# Side-chain replacements in a minibinder against an NHLP leader peptide family protein

The target was an NHLP leader peptide family natural product from Methylovulum psychrotolerans, possibly just one domain of the full protein. Its modelled binding site combined a helical stretch near the N-terminus with loop residues farther along the chain.

Target sequence: MNEEQTQQYSQIVAKCWADAEFKAKLIADPKATLAAESIAVPDGIELRVLENTATTVNLVLPPPEESELSDEDLGFVTGGGGCSNAP

Starting minibinder, 90 residues: SLREFERAEREIRRAAQEVIDRWVRRYGRNVDADALEADILRVAARIAARYPGLTVEVRANAAKEIGLLEVGVLLERNGYVRYLQFVHIN

The two are predicted to dock like this:
Amino acid sequence: MNEEQTQQYSQIVAKCWADAEFKAKLIADPKATLAAESIAVPDGIELRVLENTATTVNLVLPPPEESELSDEDLGFVTGGGGCSNAP
Amino acid sequence: SLREFERAEREIRRAAQEVIDRWVRRYGRNVDADALEADILRVAARIAARYPGLTVEVRANAAKEIGLLEVGVLLERNGYVRYLQFVHIN
Repeated sequence: MNEEQTQQYSQIVAKCWADAEFKAKLIADPKATLAAESIAVPDGIELRVLENTATTVNLVLPPPEESELSDEDLGFVTGGGGCSNAP
Repeated sequence: SLREFERAEREIRRAAQEVIDRWVRRYGRNVDADALEADILRVAARIAARYPGLTVEVRANAAKEIGLLEVGVLLERNGYVRYLQFVHIN
């Protein structure tokens, strides 16, 4: 993820932490909510936003064949080698 | 400046990882997420005090039955924002 994308992602997380209504909208309709933030999701892509809590853990499985993985997906399932946003 | 922000980020990332490693080594799957969160915040806030205008928030979650520990650290200064995520599974 490049520097601009990292900044954008971080800003979305910050808004979710500060604004429960924004978080609820993002979970319910990610594409429209991101569009309001000037972030376009291509047509044909279904984007899902998942939240881990003390009682909910989301495991994201890879596709049956190779695909590009997101940073947060890898961070949630890879265990002790999980990602920080810096190497 | 961006350079100062990135320096603060590296310092806080390193400090947060060190705290997490100590708690995991000491408590294993029994890490108290709220107590860990408070400890990380204490260490990160001390670092942040050296960077005027830098704010830090910390949230930790644990799913003890599968040994999952997730920590998020949010840094903000002068329009720069960085979310740091740490995930550990025992």

All structures and binding effects here were computed, and confirming them would take experiments. Each step made one replacement in the baseline, meaning the best binder up to that point, and a replacement was carried forward only if it improved predicted binding.

## Step 1: T55R

T55R left predicted binding essentially unchanged. Binder Thr55, on the first strand, had no consistent partner on the target, and neither did arginine. The modelled pose moved, but the extra length and positive charge apparently found nothing to engage.

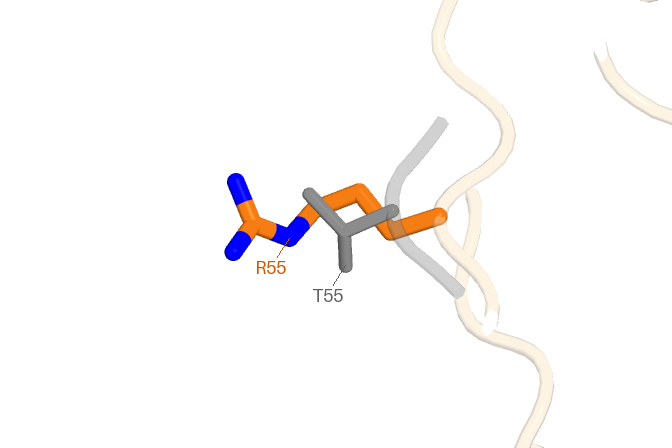
T55R, with the old side chain gray and the new one orange; target residues, blue in the close-ups, were too distant to be drawn here. The close-ups each come from a single predicted structure, whose polar contacts are dashed; the text follows the consensus of the predictions, so the two can differ.

## Step 2: H88L

The predicted effect of H88L was neutral. Binder His88, on the third strand, made no lasting contact with the target. Leucine only grazed target Asn85 in a shifted pose, probably burying too little hydrophobic surface to matter.

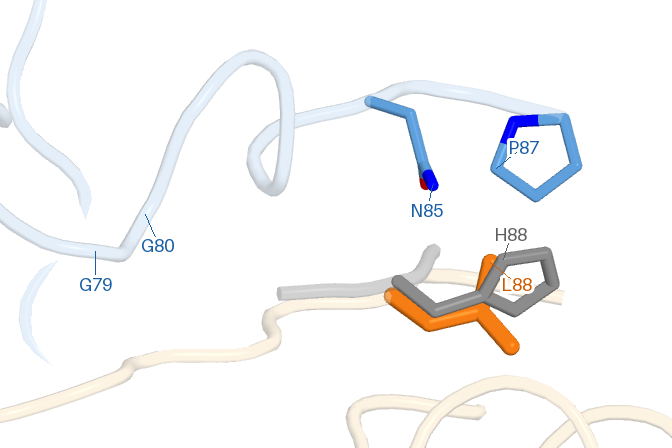
H88L with target Gly79, Gly80, Asn85 and Pro87.

## Step 3: R59Y

R59Y gave a large predicted loss and was dropped. Binder Arg59, on the first strand, had lain against target Trp17 and hydrogen-bonded to its backbone. Arginine suits that double job because its long, flexible chain ends in a flat group rich in hydrogen-bond donors. The tyrosine variant could not be placed reliably on the target, so loss of that arrangement was a plausible cause but could not be seen directly.

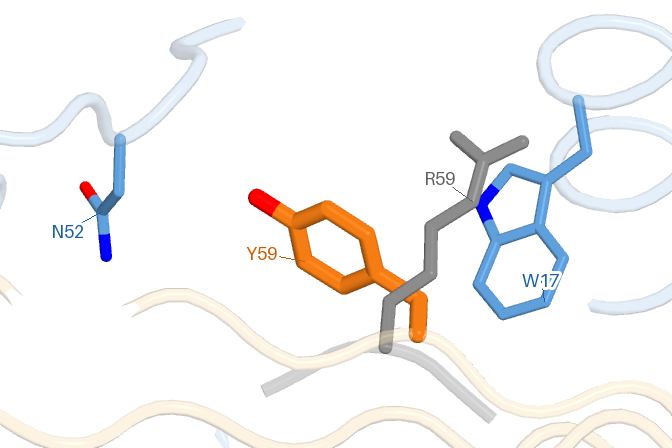
R59Y with target Trp17 and Asn52.

## Step 4: L74M

With L74M, the design was predicted to bind about as tightly as the baseline. Binder Leu74, on the second strand, rested against target Ala14 and Trp17. Methionine kept those contacts and also reached target Val13 as the pose shifted. Leucine seemingly covered this hydrophobic patch well enough already.

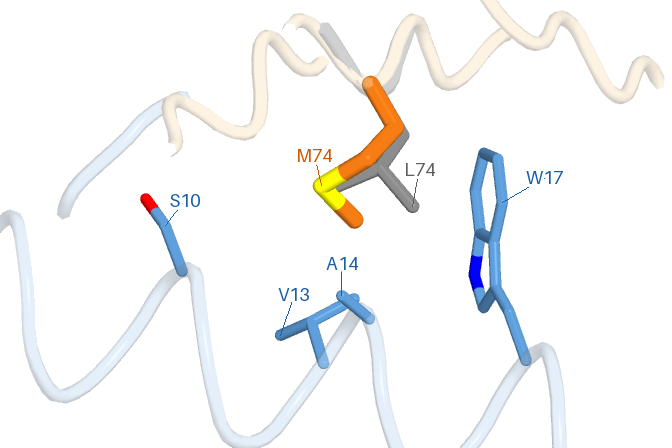
L74M beside target Ser10, Val13, Ala14 and Trp17.

## Step 5: Y80Q

Y80Q brought neither a predicted gain nor a loss. Binder Tyr80, on the third strand, only brushed target Gln7, and glutamine did the same. The aromatic ring therefore appeared to contribute little to the interface.

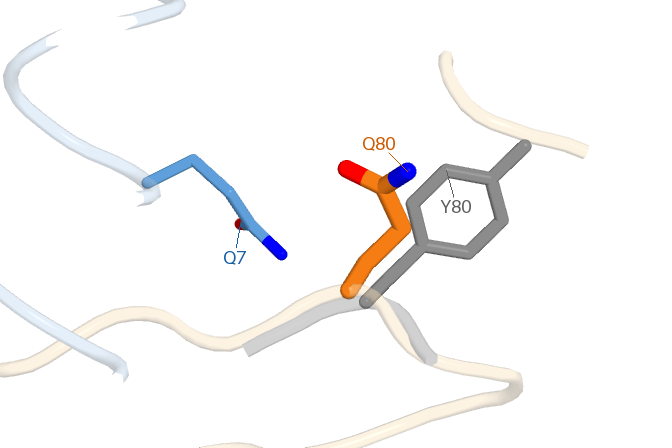
Y80Q near target Gln7.

## Step 6: N61W

N61W made no appreciable difference to predicted binding. Binder Asn61, on the first strand, sat against Thr53 in a target loop. Tryptophan extended the contact to target Asn52 and the pose moved, but the broader footprint of its ring brought no net benefit.

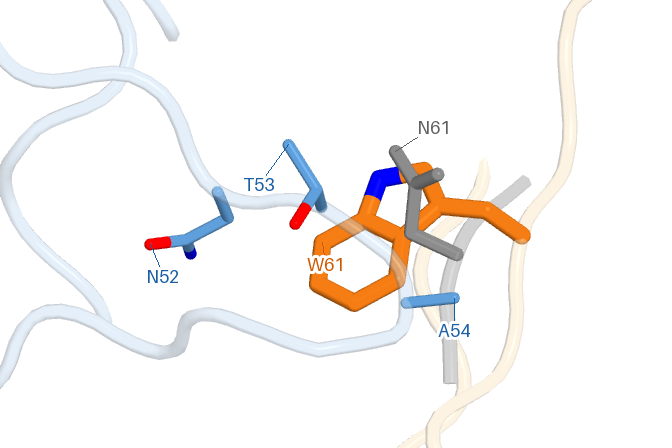
N61W facing target Asn52, Thr53 and Ala54.

## Step 7: N61L

N61L was predicted to improve binding and became part of the baseline. Where binder Asn61 had touched only target Thr53, leucine settled against target Asn52, Thr53 and Ala54 in an adjusted pose.

Leucine is close to asparagine in shape but has no amide to strip of water on burial. Since tryptophan had not helped, the likely advantage was nonpolar surface in a compact form that fitted this loop.

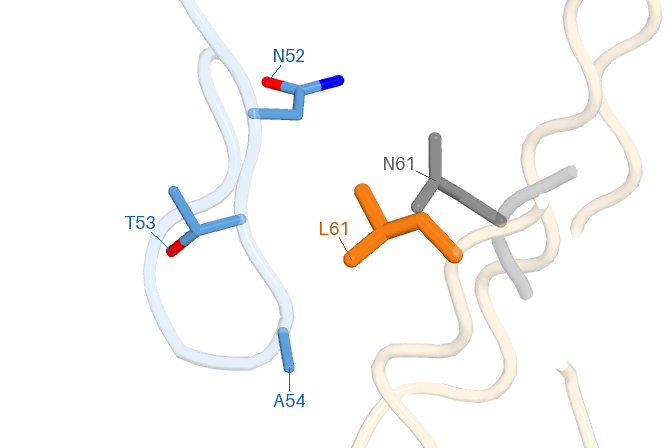
N61L facing target Asn52, Thr53 and Ala54.

## Step 8: Y83V

The Y83V variant was predicted to bind more weakly, so tyrosine stayed. Binder Tyr83, on the third strand, spanned target Tyr9, Ser10, Val13 and Trp17, while its backbone hydrogen-bonded to Ser10. Valine preserved that bond and the packing with Ser10 and Val13, but lost both aromatic partners, and the pose changed. The short side chain probably covered too little of the helix face.

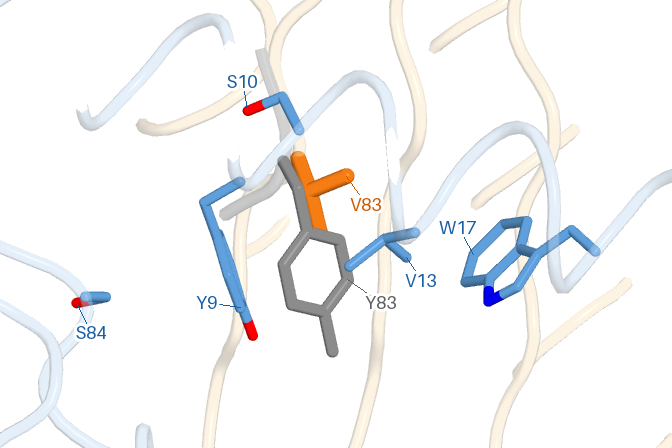
Y83V with target Tyr9, Ser10, Val13, Trp17 and Ser84.

## Step 9: L68Y

L68Y produced a predicted gain and joined N61L in the baseline. Binder Leu68, on the second strand, had leaned on target Val57. Tyrosine maintained that contact and added a hydrogen bond to target Asn52.

A ring tipped with a hydroxyl suits a site where nonpolar and polar groups lie side by side. Binder Leu61 lost its contact with target Ala54, but the new hydrogen bond may have more than compensated.

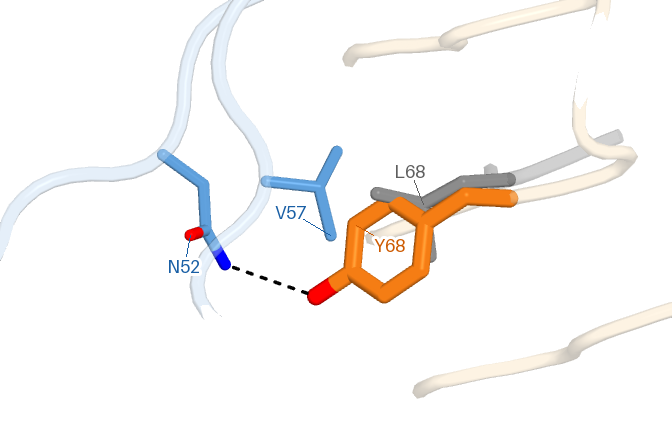
L68Y beside target Asn52 and Val57.

## Step 10: V81F

Predicted binding held level with V81F. Binder Val81, on the third strand, contacted target Ser10 and Gln11 and used its backbone to hydrogen-bond to target Gln7. Phenylalanine retained all of this and reached target Ala14 as well, though that extra contact seemed to be worth little.

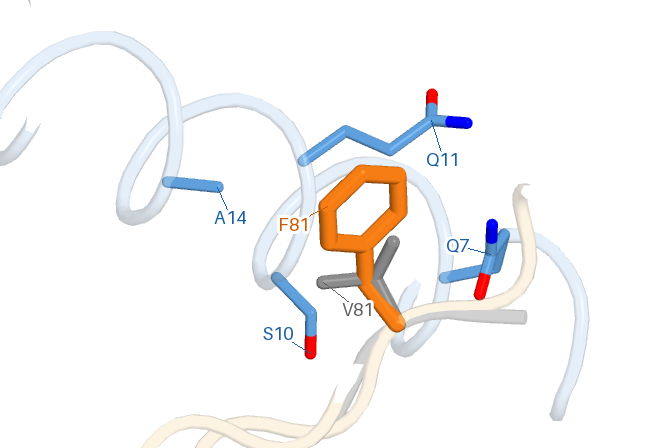
V81F alongside target Gln7, Ser10, Gln11 and Ala14.

## Step 11: R59Y

R59Y, now made in the baseline carrying N61L and L68Y, was predicted to impair binding severely and was discarded. Tyrosine still lay against target Trp17, but the hydrogen bond from binder Arg59 to that residue's backbone was gone. Binder Leu61 regained target Ala54 without rescuing the design. Both R59Y results suggested that packing alone could not replace arginine's hydrogen bond, or perhaps its charge.

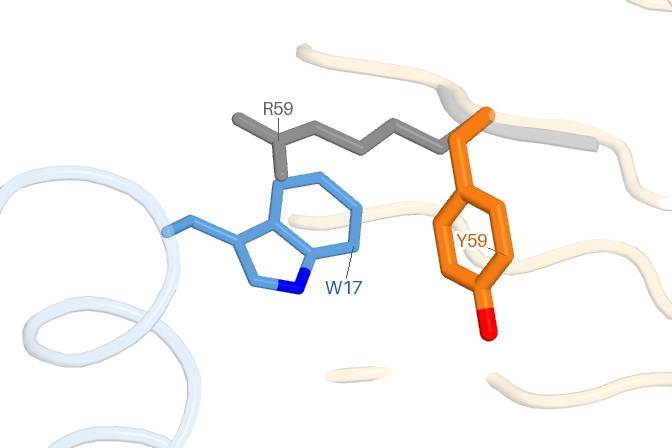
R59Y next to target Trp17.

## Step 12: L74M

Repeating L74M in the current baseline had a negligible predicted effect. Methionine again added target Val13 to the Ala14 and Trp17 contacts made by binder Leu74. Matching outcomes in two backgrounds suggested that these aliphatic side chains were nearly interchangeable here.

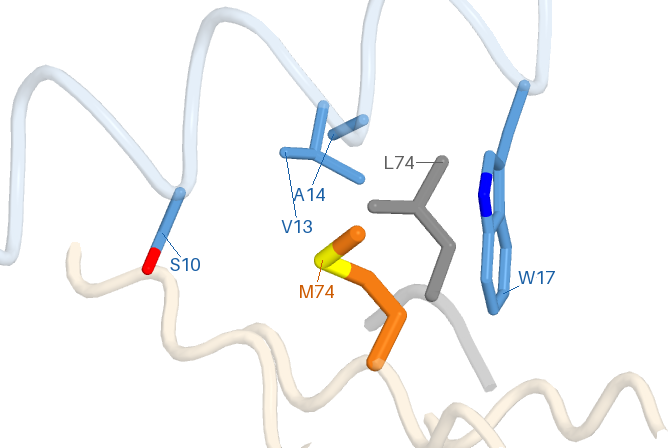
L74M with target Ser10, Val13, Ala14 and Trp17.

## Step 13: L74Y

The predicted effect of L74Y was strongly negative, and leucine was retained. Tyrosine touched target Ser10 in addition to Ala14 and Trp17. Elsewhere, binder Gly79 lost its backbone hydrogen bond to target Gln7, while binder Val81 came to pack against that glutamine. The rigid, bulky ring may have crowded a space that flexible methionine could fit, disturbing the neighbouring polar contact.

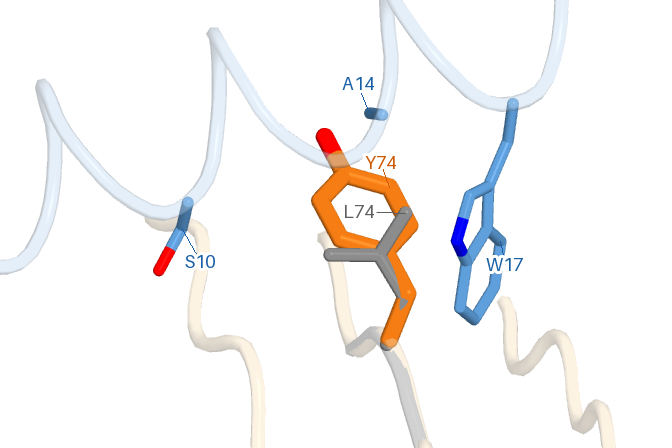
L74Y with target Ser10, Ala14 and Trp17, the old binder superimposed on the new pose.

## Step 14: V81A

V81A was predicted to leave binding much as it was. Alanine gave up binder Val81's contact with target Gln11 but kept the packing on target Ser10 and the backbone hydrogen bond to target Gln7. With both smaller and larger residues tolerated, this position probably contributed mainly through its main chain.

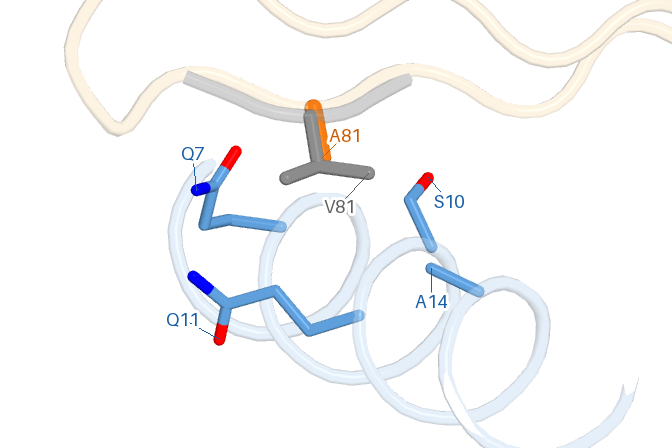
V81A alongside target Gln7, Ser10, Gln11 and Ala14.

## Step 15: E57F

For E57F, the predicted effect was neutral. Binder Glu57, on the first strand, rested against target Trp17, as did phenylalanine. Aromatic rings often pair well with tryptophan, but here the ring found no new partners and offered no evident advantage.

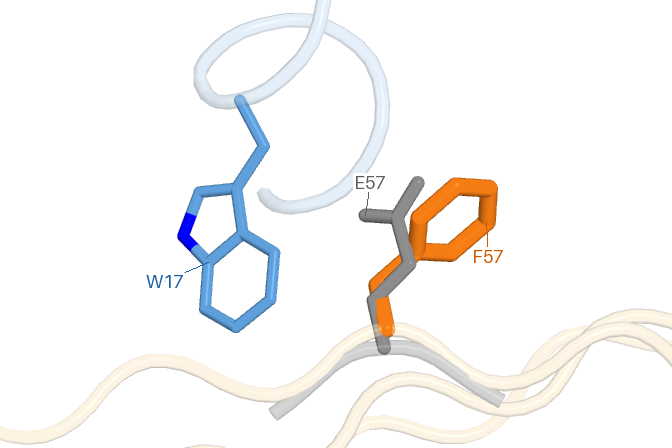
E57F next to target Trp17.

## Step 16: E57S

E57S roughly matched the baseline in predicted binding. The pose shifted, yet even the small serine stayed in contact with target Trp17. Neither the length nor the negative charge of binder Glu57 seemed necessary.

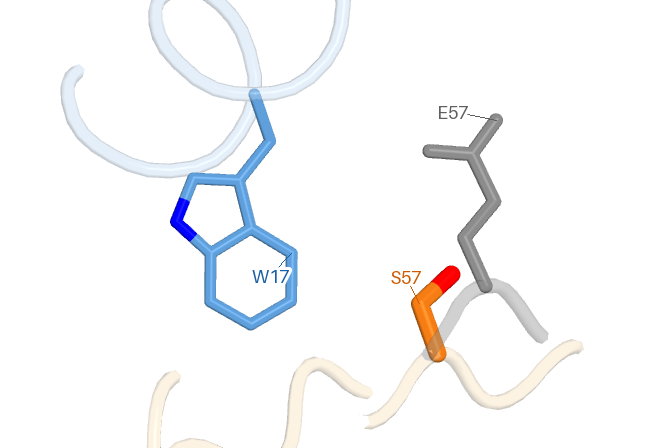
E57S beside target Trp17.

## Step 17: E57L

No clear predicted change followed E57L. Leucine met target Trp17 just as binder Glu57 had. Acidic, aromatic, small polar and aliphatic residues had now performed alike, suggesting that this contact placed few demands on side-chain chemistry.

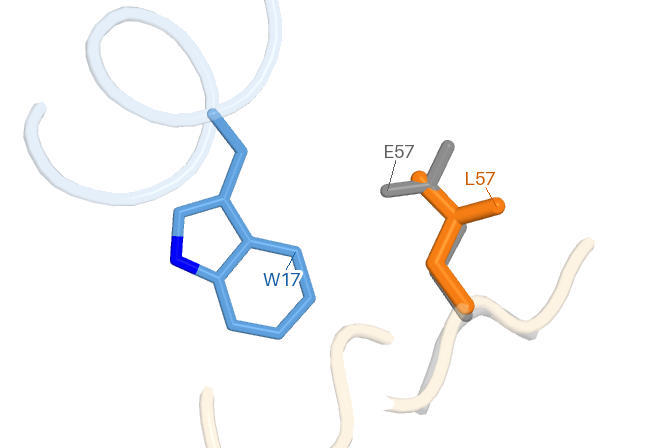
E57L with target Trp17.

## Step 18: L74V

The L74V variant was predicted to bind about as well as the baseline. Although shorter than binder Leu74, valine still reached target Ala14 and Trp17. Taken with methionine and tyrosine, it pointed to a position that accepted several aliphatic shapes but not a large, polar-tipped ring.

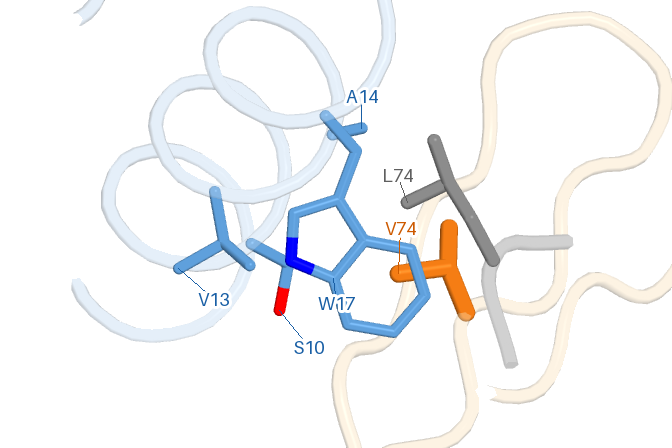
L74V near target Ser10, Val13, Ala14 and Trp17.

## Step 19: G79N

G79N had little predicted effect on binding. Binder Gly79, in the loop before the third strand, hydrogen-bonded to target Gln7 through its backbone. Asparagine preserved that bond, presumably because it did not depend on a side chain, and added no contact of its own.

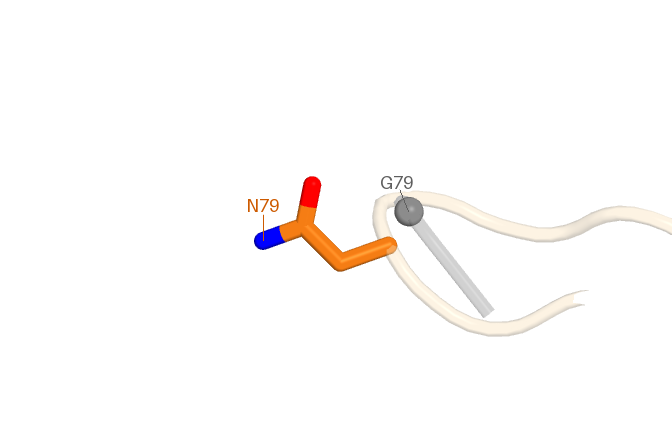
G79N, with no target residue near enough to be drawn.

## The resulting design

The best design carried N61L and L68Y, which together gave a large predicted gain over the start.

Final sequence: SLREFERAEREIRRAAQEVIDRWVRRYGRNVDADALEADILRVAARIAARYPGLTVEVRALAAKEIGYLEVGVLLERNGYVRYLQFVHIN

Its interface was modelled with confidence. It included a hydrogen bond from binder Glu70 to target Asn52, while binder Arg82 still touched target Thr6 but no longer formed its starting salt bridge with target Glu3. Neither difference could be assigned to a particular step.

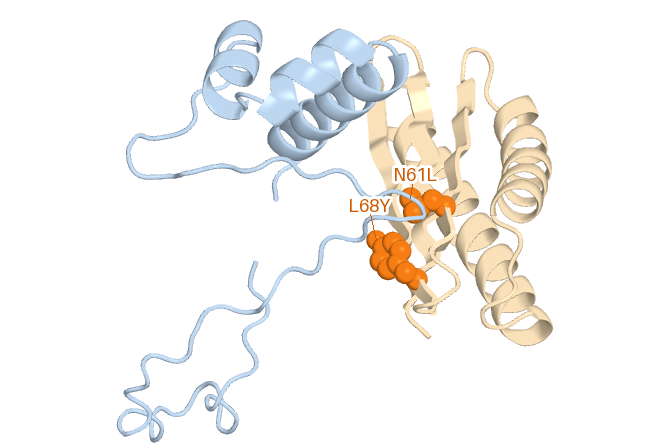
The final complex, with the target pale blue, the binder pale orange and the N61L and L68Y side chains as orange spheres.

## What this target wants from a binder

Along the target helix, the predictions favored a binder that surrounded Trp17 and covered the adjoining surface. That meant arginine at binder position 59 for packing and a hydrogen bond to the target backbone, a broad aromatic side chain such as tyrosine at 83, and an aliphatic one such as leucine, methionine or valine at 74. The backbones of binder residues 79 and 81 held target Gln7.

At the target loop, the predictions favored compact, nonpolar leucine at binder position 61, against target Asn52 and Thr53. They also favored tyrosine at binder position 68, where it could cover target Val57 while hydrogen-bonding to target Asn52.

The replacements to avoid, on predicted binding, were tyrosine at binder position 59 or 74 and shortening binder Tyr83 to valine. Binder positions 55, 57, 79, 80, 81 and 88 tolerated the residues tried without benefiting from them. Simply touching more of the target was no reliable route to a predicted gain; what appeared to count was a side chain that fitted its site and left nearby hydrogen bonds intact.